# Designing a minibinder against the copper resistance protein CopZ

The target is the copper resistance protein CopZ from Bacillaceae.

Target sequence: MVITLLRRENVIIPMKENGMSCGHCVKAIEGSVGELAGIHYVKVHLDVGKVDVEFNPLEVSLNKIKQTIDDQGYDVE

Starting binder sequence: EFRRRLRTLRELARAIDFDRFAPQGNRSVDVFAARGLVDTAERFADEALAIGRRHATTPDDAEALYHLRRAFEKRLARARRALQ

Predicted starting complex, target first:
Amino acid sequence: MVITLLRRENVIIPMKENGMSCGHCVKAIEGSVGELAGIHYVKVHLDVGKVDVEFNPLEVSLNKIKQTIDDQGYDVE
Amino acid sequence: EFRRRLRTLRELARAIDFDRFAPQGNRSVDVFAARGLVDTAERFADEALAIGRRHATTPDDAEALYHLRRAFEKRLARARRALQ
Repeated sequence: MVITLLRRENVIIPMKENGMSCGHCVKAIEGSVGELAGIHYVKVHLDVGKVDVEFNPLEVSLNKIKQTIDDQGYDVE
Repeated sequence: EFRRRLRTLRELARAIDFDRFAPQGNRSVDVFAARGLVDTAERFADEALAIGRRHATTPDDAEALYHLRRAFEKRLARARRALQ
């Protein structure tokens, strides 16, 4: 139980889109992912097409994070 | 201004969610009503995108609208698959 509540995983999620430079897109992804329970950190790196996420895997799954990004209109691997 | 409108439009896109349209079994009445809701959501999305295009002033705005359109399309397609 206690160990479960303290678990953190980091993942870098590659996006399939290249060369984006849209501030609106950063806010959409960081806002939607950041609202998920269990997200400790989210940062979008548009120039390299990656999303850096730190999360508790027992509160939110990687698939849920990816689906949340996909639902914003961005393809992820 | 455009940012505020874009945020509102993204919230509308989030309302098109598979879980809200998932039928419970083979009730044809539920499926008919759900199809009507999906068609209505598609019309709202078209209007929202038209409003956004009128207010977009930069290439960044246009790129954001392109991804918003993809968000609507993905959610509508998911909802329609759930009804088949």

All structures here are computed, and every effect on binding is a prediction rather than a laboratory measurement.

## Helix 4 and the surface around target Gly73

The first variant carries A71T. Binder Ala71, in helix 4, packs against target Gln72. The variant's predicted grip on the target is looser than before, and it has no reliable docked structure. Threonine branches close to the backbone and may crowd a space that suits a methyl group. The starting design remains the template, the best design so far and the basis of the next variant.

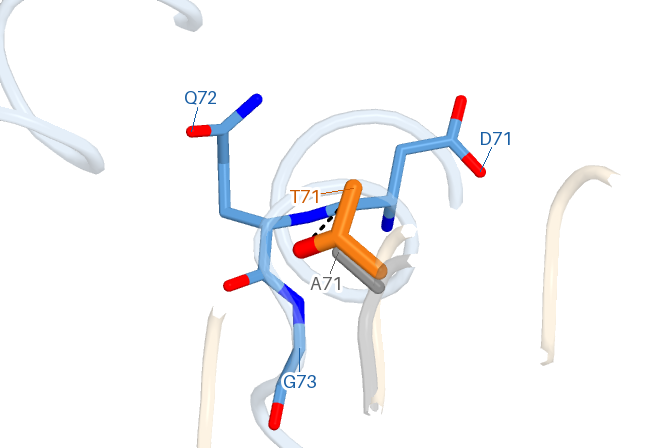
A71T beside target Asp71, Gln72 and Gly73, with the old side chain gray, the new one orange and the target's residues blue. Each close-up shows one of several predicted models, with close polar atoms joined by dashes; some don't hold up in repeat predictions, and the text doesn't count them.

Next comes R70L/K74A, also in helix 4. Binder Arg70 lies against target Gly73 and forms a salt bridge with Asp75, while binder Lys74 pairs with target Asp70 and Asp75. Introducing these replacements sharply lowers the predicted affinity, and no convincing complex emerges. The acidic surface probably misses its positive partners, although the effects of the two replacements cannot be separated. The template is unchanged.

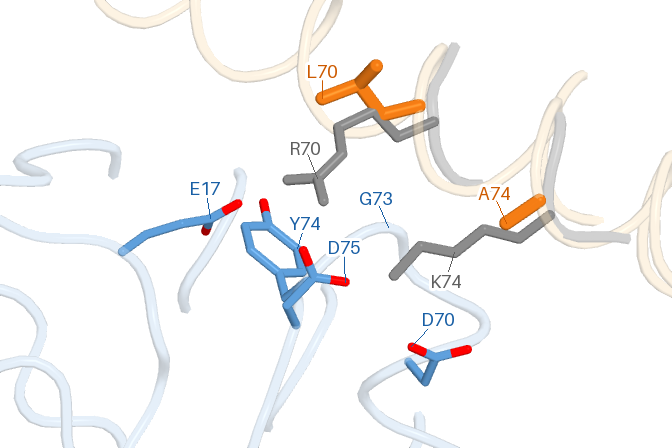
R70L/K74A in the template's pose, near target Asp70, Gly73 and Asp75.

In D46E/H67F, binder Asp46 in helix 3 has no lasting target contact, whereas His67 in helix 4 packs on target Glu17 and Tyr74 and hydrogen-bonds to the Gly73 backbone. The pair appears to boost binding in the model and is carried forward. Phe67 gives up the hydrogen bond but extends its packing to target Met20 and Cys25, while Glu46 stays out of contact. A nonpolar ring plausibly suits these sulfur-containing and aromatic neighbors, though H67F is not tested alone.

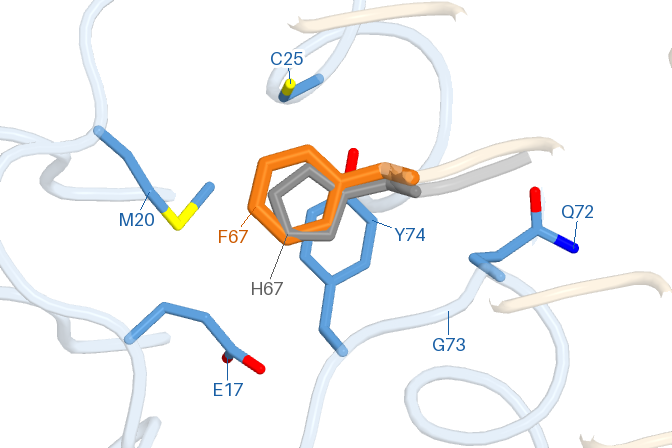
H67F among target Glu17, Met20, Cys25 and Tyr74.

## The loop before helix 2

I16G removes a binder loop side chain that makes no steady contact with the target. The variant's computed grip is tighter, and it becomes the template. Gly16 makes no contact either, but the interface shifts. In binder helix 1, Arg3 and Leu6 stop packing on target His24, and Arg10 loses its hydrogen bond to that residue's backbone. In helix 2, Phe18 now packs on His24, and Asp19 hydrogen-bonds to it and leans on target Lys27. Glycine's flexibility may let helix 2 settle against the target.

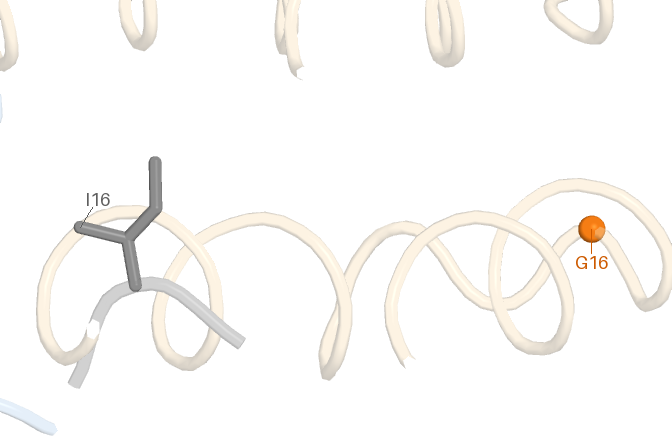
I16G, with the earlier binder laid onto the new pose and no target residue near enough to draw.

## The acidic patch

K74V replaces the binder lysine that packs on target Asp70 and Gly73 and forms salt bridges with Asp70 and Asp75. Introducing it greatly lowers the predicted affinity, leaving the binder's placement uncertain. This single replacement shows that position 74 matters in its own right, probably because short, uncharged valine cannot pair with the carboxylates. Lys74 stays.

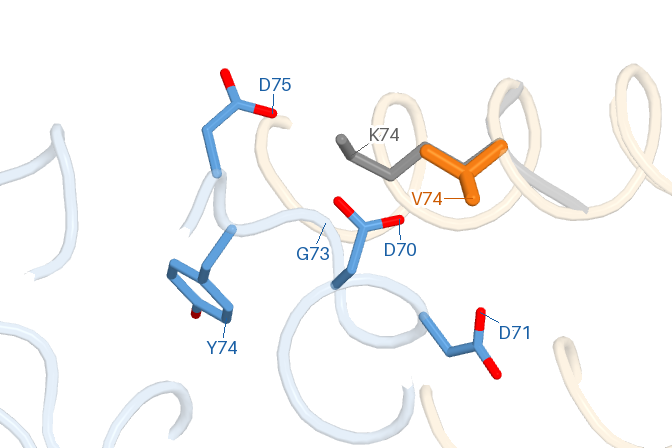
K74V in the template's pose, near target Asp70, Gly73 and Asp75.

F18G/R70Y alters two parts of the binder. Phe18 packs on target His24, while Arg70 now pairs with target Glu17 as well as Asp75 and hydrogen-bonds to the Gly73 backbone. The combination appears to compromise binding severely, with no trustworthy complex predicted, and is discarded. Glycine removes the ring packing and tyrosine removes the charge, so either could be responsible.

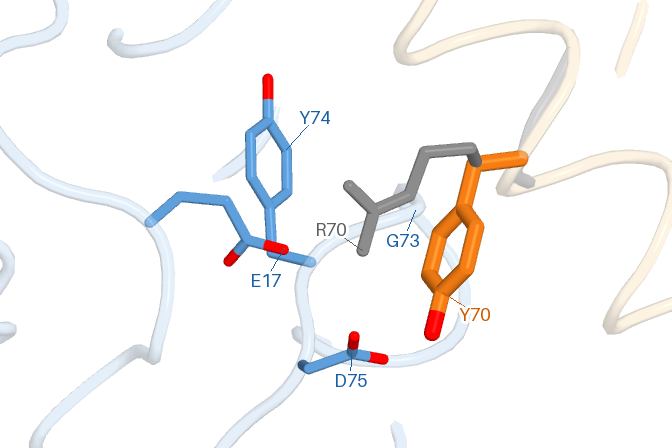
R70Y in the template's pose, near target Glu17, Gly73 and Asp75.

R70M/K74H changes the binder residues that together pair with target Glu17, Asp70 and Asp75. The modelled grip is far looser, and the variant finds no dependable binding position. Methionine is long but neutral, and histidine is shorter than lysine and mostly uncharged at neutral pH, so neither is likely to sustain the salt bridges. The template stands.

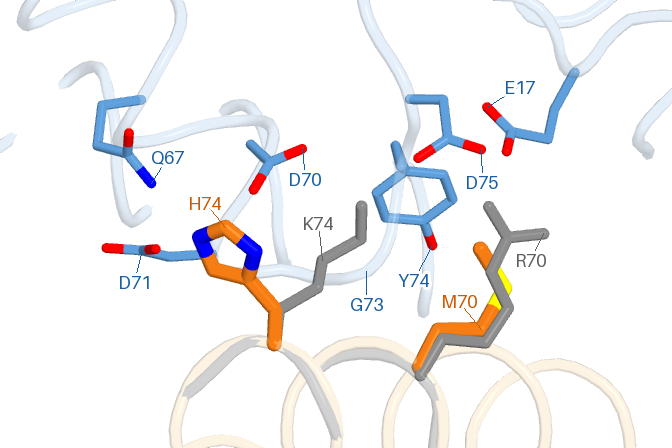
R70M/K74H in the template's pose, near target Glu17, Asp70 and Asp75.

Farther along helix 4, R78M replaces the binder arginine that forms a salt bridge with target Asp71. Introducing it lowers the predicted affinity. Met78 only grazes target Gln67 and Asp71, although binder Glu63 gains a hydrogen bond to the backbone of target Cys22. That gain seemingly cannot offset the lost charge pair, and Arg78 is retained.

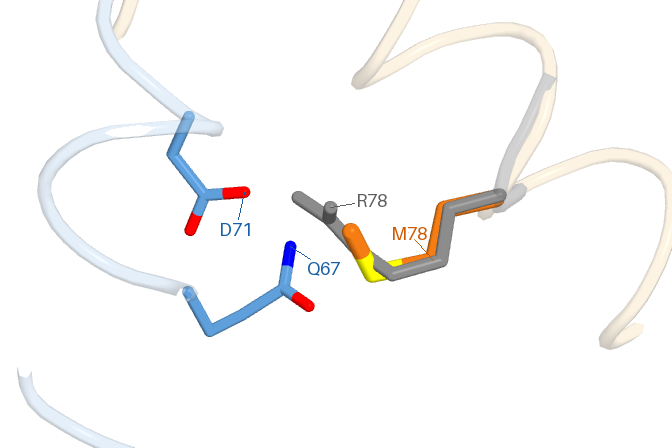
R78M beside target Gln67 and Asp71.

## The rim and center of the interface

In N26L/A56F, binder Asn26 in helix 2 just brushes target Gln72, and the loop residue Ala56 has no persistent contact. The pair appears to boost binding in the prediction and joins the template. Leu26 still only brushes Gln72, and Phe56 remains out of contact. Binder Asp19 even loses its packing on target Lys27, and binder Asp61 its hydrogen bond to target His24. The contacts do not explain this gain.

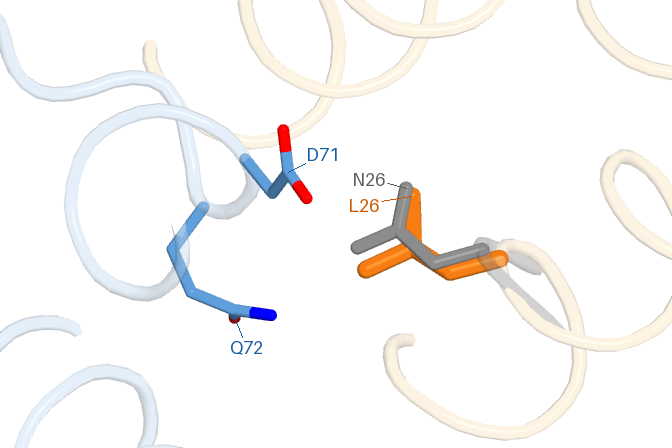
N26L near target Asp71 and Gln72.

D19N/F67Y/R70Q/R75M changes several contacting residues of the binder. Asp19 bonds to target His24 and pairs with Lys27, Phe67 packs among Glu17, Met20, Cys25 and Tyr74, and Arg70 bridges Glu17 and Asp75. Arg75 packs on target Asp71 and hydrogen-bonds to its backbone. The variant's predicted grip is much looser, and it cannot be docked with confidence. Three charges disappear and a hydroxyl is added at a largely nonpolar site, so no single cause can be assigned. None of these replacements is kept.

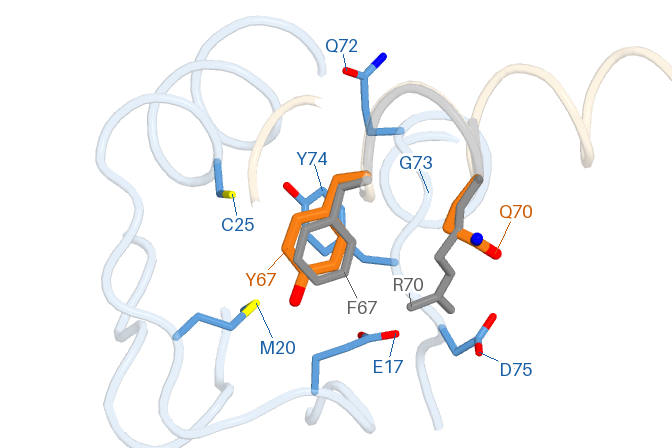
F67Y/R70Q in the template's pose, near target Glu17, Met20, Tyr74 and Asp75.

## The surface around target Cys22

E63Q acts on a binder residue in helix 4 that packs against target Met20 and Cys22. Introducing it raises the predicted affinity, and this variant becomes the template. Gln63 touches the same residues. With shape nearly unchanged, the likely benefit is the removal of a negative charge, which is costly to shield from water against weakly polar side chains.

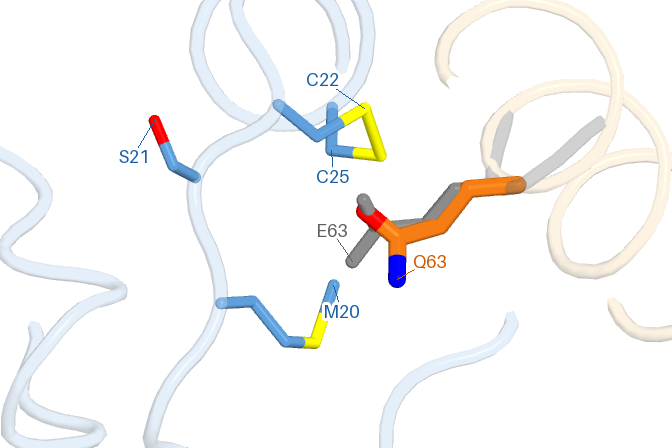
E63Q beside target Met20, Cys22 and Cys25.

The next variant is A62K/A64G/F67M/L76I, all in binder helix 4. Ala64 packs on target His24 and Phe67 on Glu17, Met20, Cys25 and Tyr74, while Ala62 and Leu76 have no regular contact. The set appears to boost binding in the model and is adopted. Gly64 lightly touches target Cys22, His24 and Cys25, and Met67 packs on Met20, Gly73 and Tyr74. Lys62 and Ile76 stay clear of the target, but binder Asp60 gains a hydrogen bond to the backbone of target Gly23. Glycine and flexible methionine may let the helix seat more closely, though the credit belongs to the whole set.

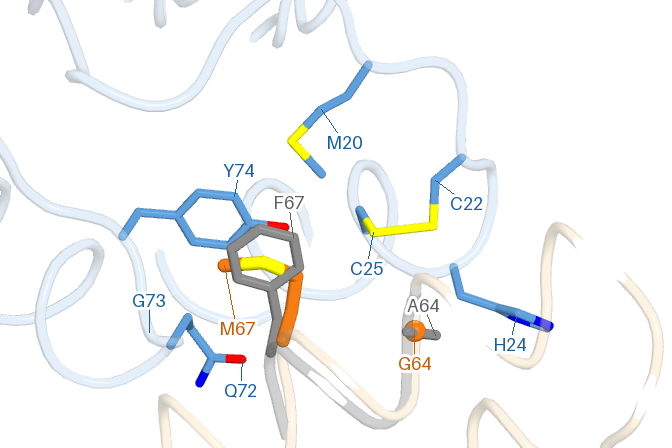
A64G/F67M near target Met20, Cys22, His24 and Tyr74.

L26E/G64L replaces two lightly touching binder residues, Leu26 near target Gln72 and Gly64 near Cys22, His24 and Cys25. The computed grip is far looser, with no credible docked arrangement. Leucine may not fit where only alanine and glycine have sat, and Glu26 may be repelled by the target's nearby aspartates. The template keeps Leu26 and Gly64.

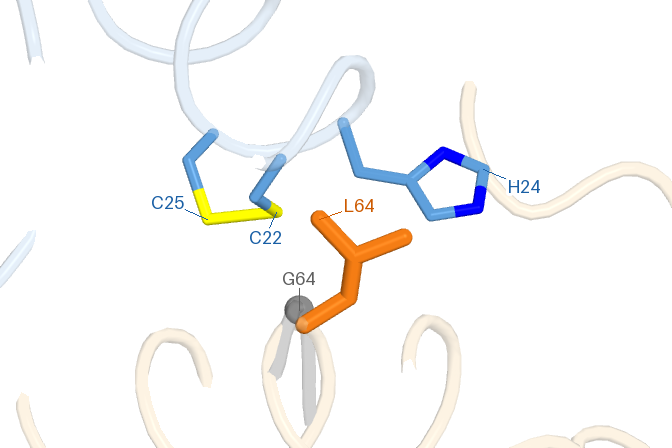
G64L in the template's pose, beside target Cys22, His24 and Cys25.

D60L changes the helix 4 aspartate that packs on target Cys22 and hydrogen-bonds to the Gly23 backbone. Introducing it steeply lowers the predicted affinity. Leu60 still packs on Cys22 but cannot make the hydrogen bond, and binder Gln63 loses contact with target Met20. The polar bond probably holds this end of the helix in position, so Asp60 stays.

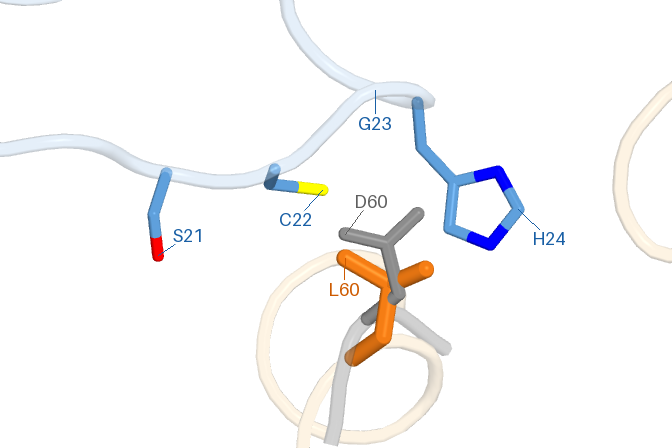
D60L beside target Cys22, Gly23 and His24.

## The edge at target Asp71

R75Q replaces the binder arginine that packs on target Asp71 and hydrogen-bonds to its backbone. It appears to compromise binding in the prediction and is set aside. Gln75 makes no sustained contact, although binder Asp19 regains its packing on target Lys27. Glutamine can donate hydrogen bonds but is probably too short to reach here.

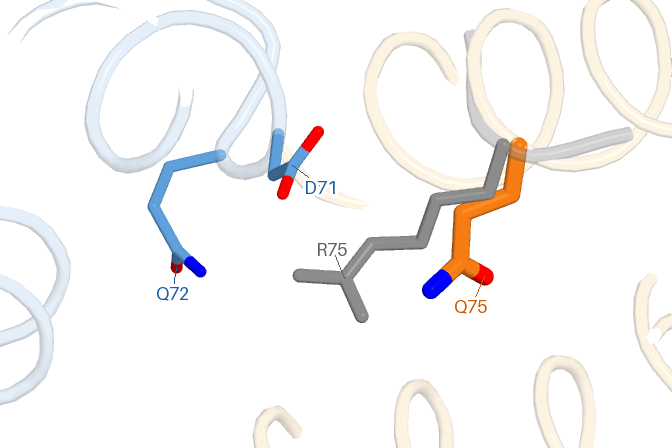
R75Q near target Asp71 and Gln72.

In L26Y/R70M/R75L/R78P, binder Leu26 skims target Gln72, Arg70 pairs with Glu17 and Asp75, and Arg75 and Arg78 engage Asp71. The predicted grip is much looser, and the complex cannot be modelled reliably. The charge losses fit the earlier pattern, and proline may also distort helix 4, but their shares are unknown. The template is unchanged.

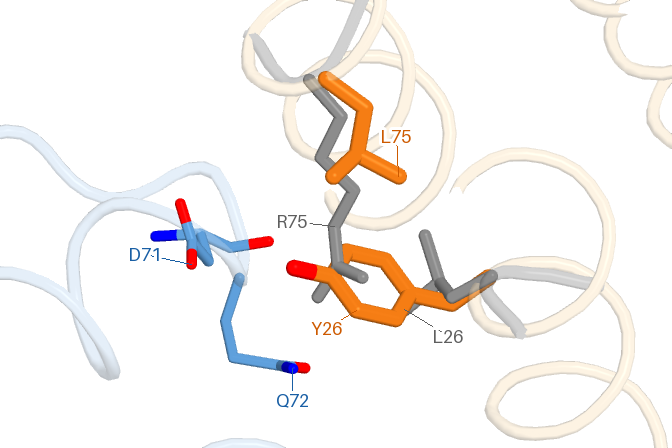
L26Y/R75L in the template's pose, near target Asp71 and Gln72.

## The complete interface

The best design overall is the A62K/A64G/F67M/L76I variant, which differs from the start by I16G/N26L/D46E/A56F/A62K/E63Q/A64G/H67M/L76I. It is predicted to bind far better than the starting design, with a confidently modelled interface.

Final binder sequence: EFRRRLRTLRELARAGDFDRFAPQGLRSVDVFAARGLVDTAERFAEEALAIGRRHFTTPDDKQGLYMLRRAFEKRIARARRALQ

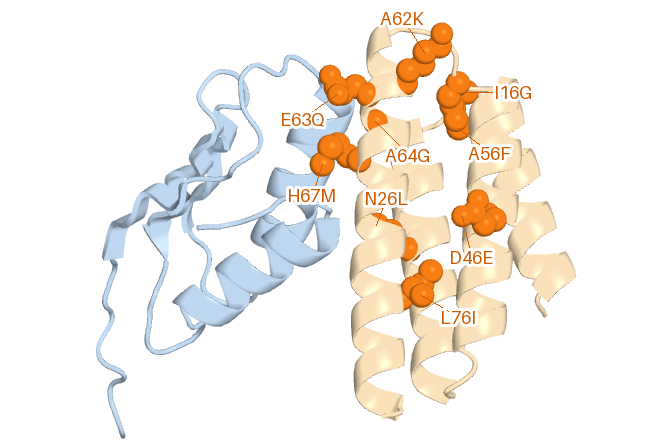
The final complex, with the target pale blue, the binder pale orange and side chains that differ from the start shown as orange spheres.

The predictions favor a binder whose helix 4 presents long, positive side chains to the acidic patch: Arg70 for target Glu17 and Asp75, Lys74 for Asp70 and Asp75, and Arg75 and Arg78 for Asp71. Single replacements support binder positions 74, 75 and 78, while position 70 is only tested in combinations.

Toward target Met20 and Cys22, the predictions favor neutral Gln63 and, on less direct evidence, a nonpolar residue such as methionine or phenylalanine at binder position 67. Binder Asp60 supplies a hydrogen bond to the target's Gly23 backbone. Binder Phe18, Asp19 and Asp61 surround target His24, with Asp19 also pairing with Lys27, and flexible Gly16 seems to help helix 2 take part.

The changes to avoid, by these predictions, are neutralizing the basic residues of helix 4, making position 60 nonpolar, returning a negative charge to position 63, and adding bulk at position 71 or, less certainly, position 64.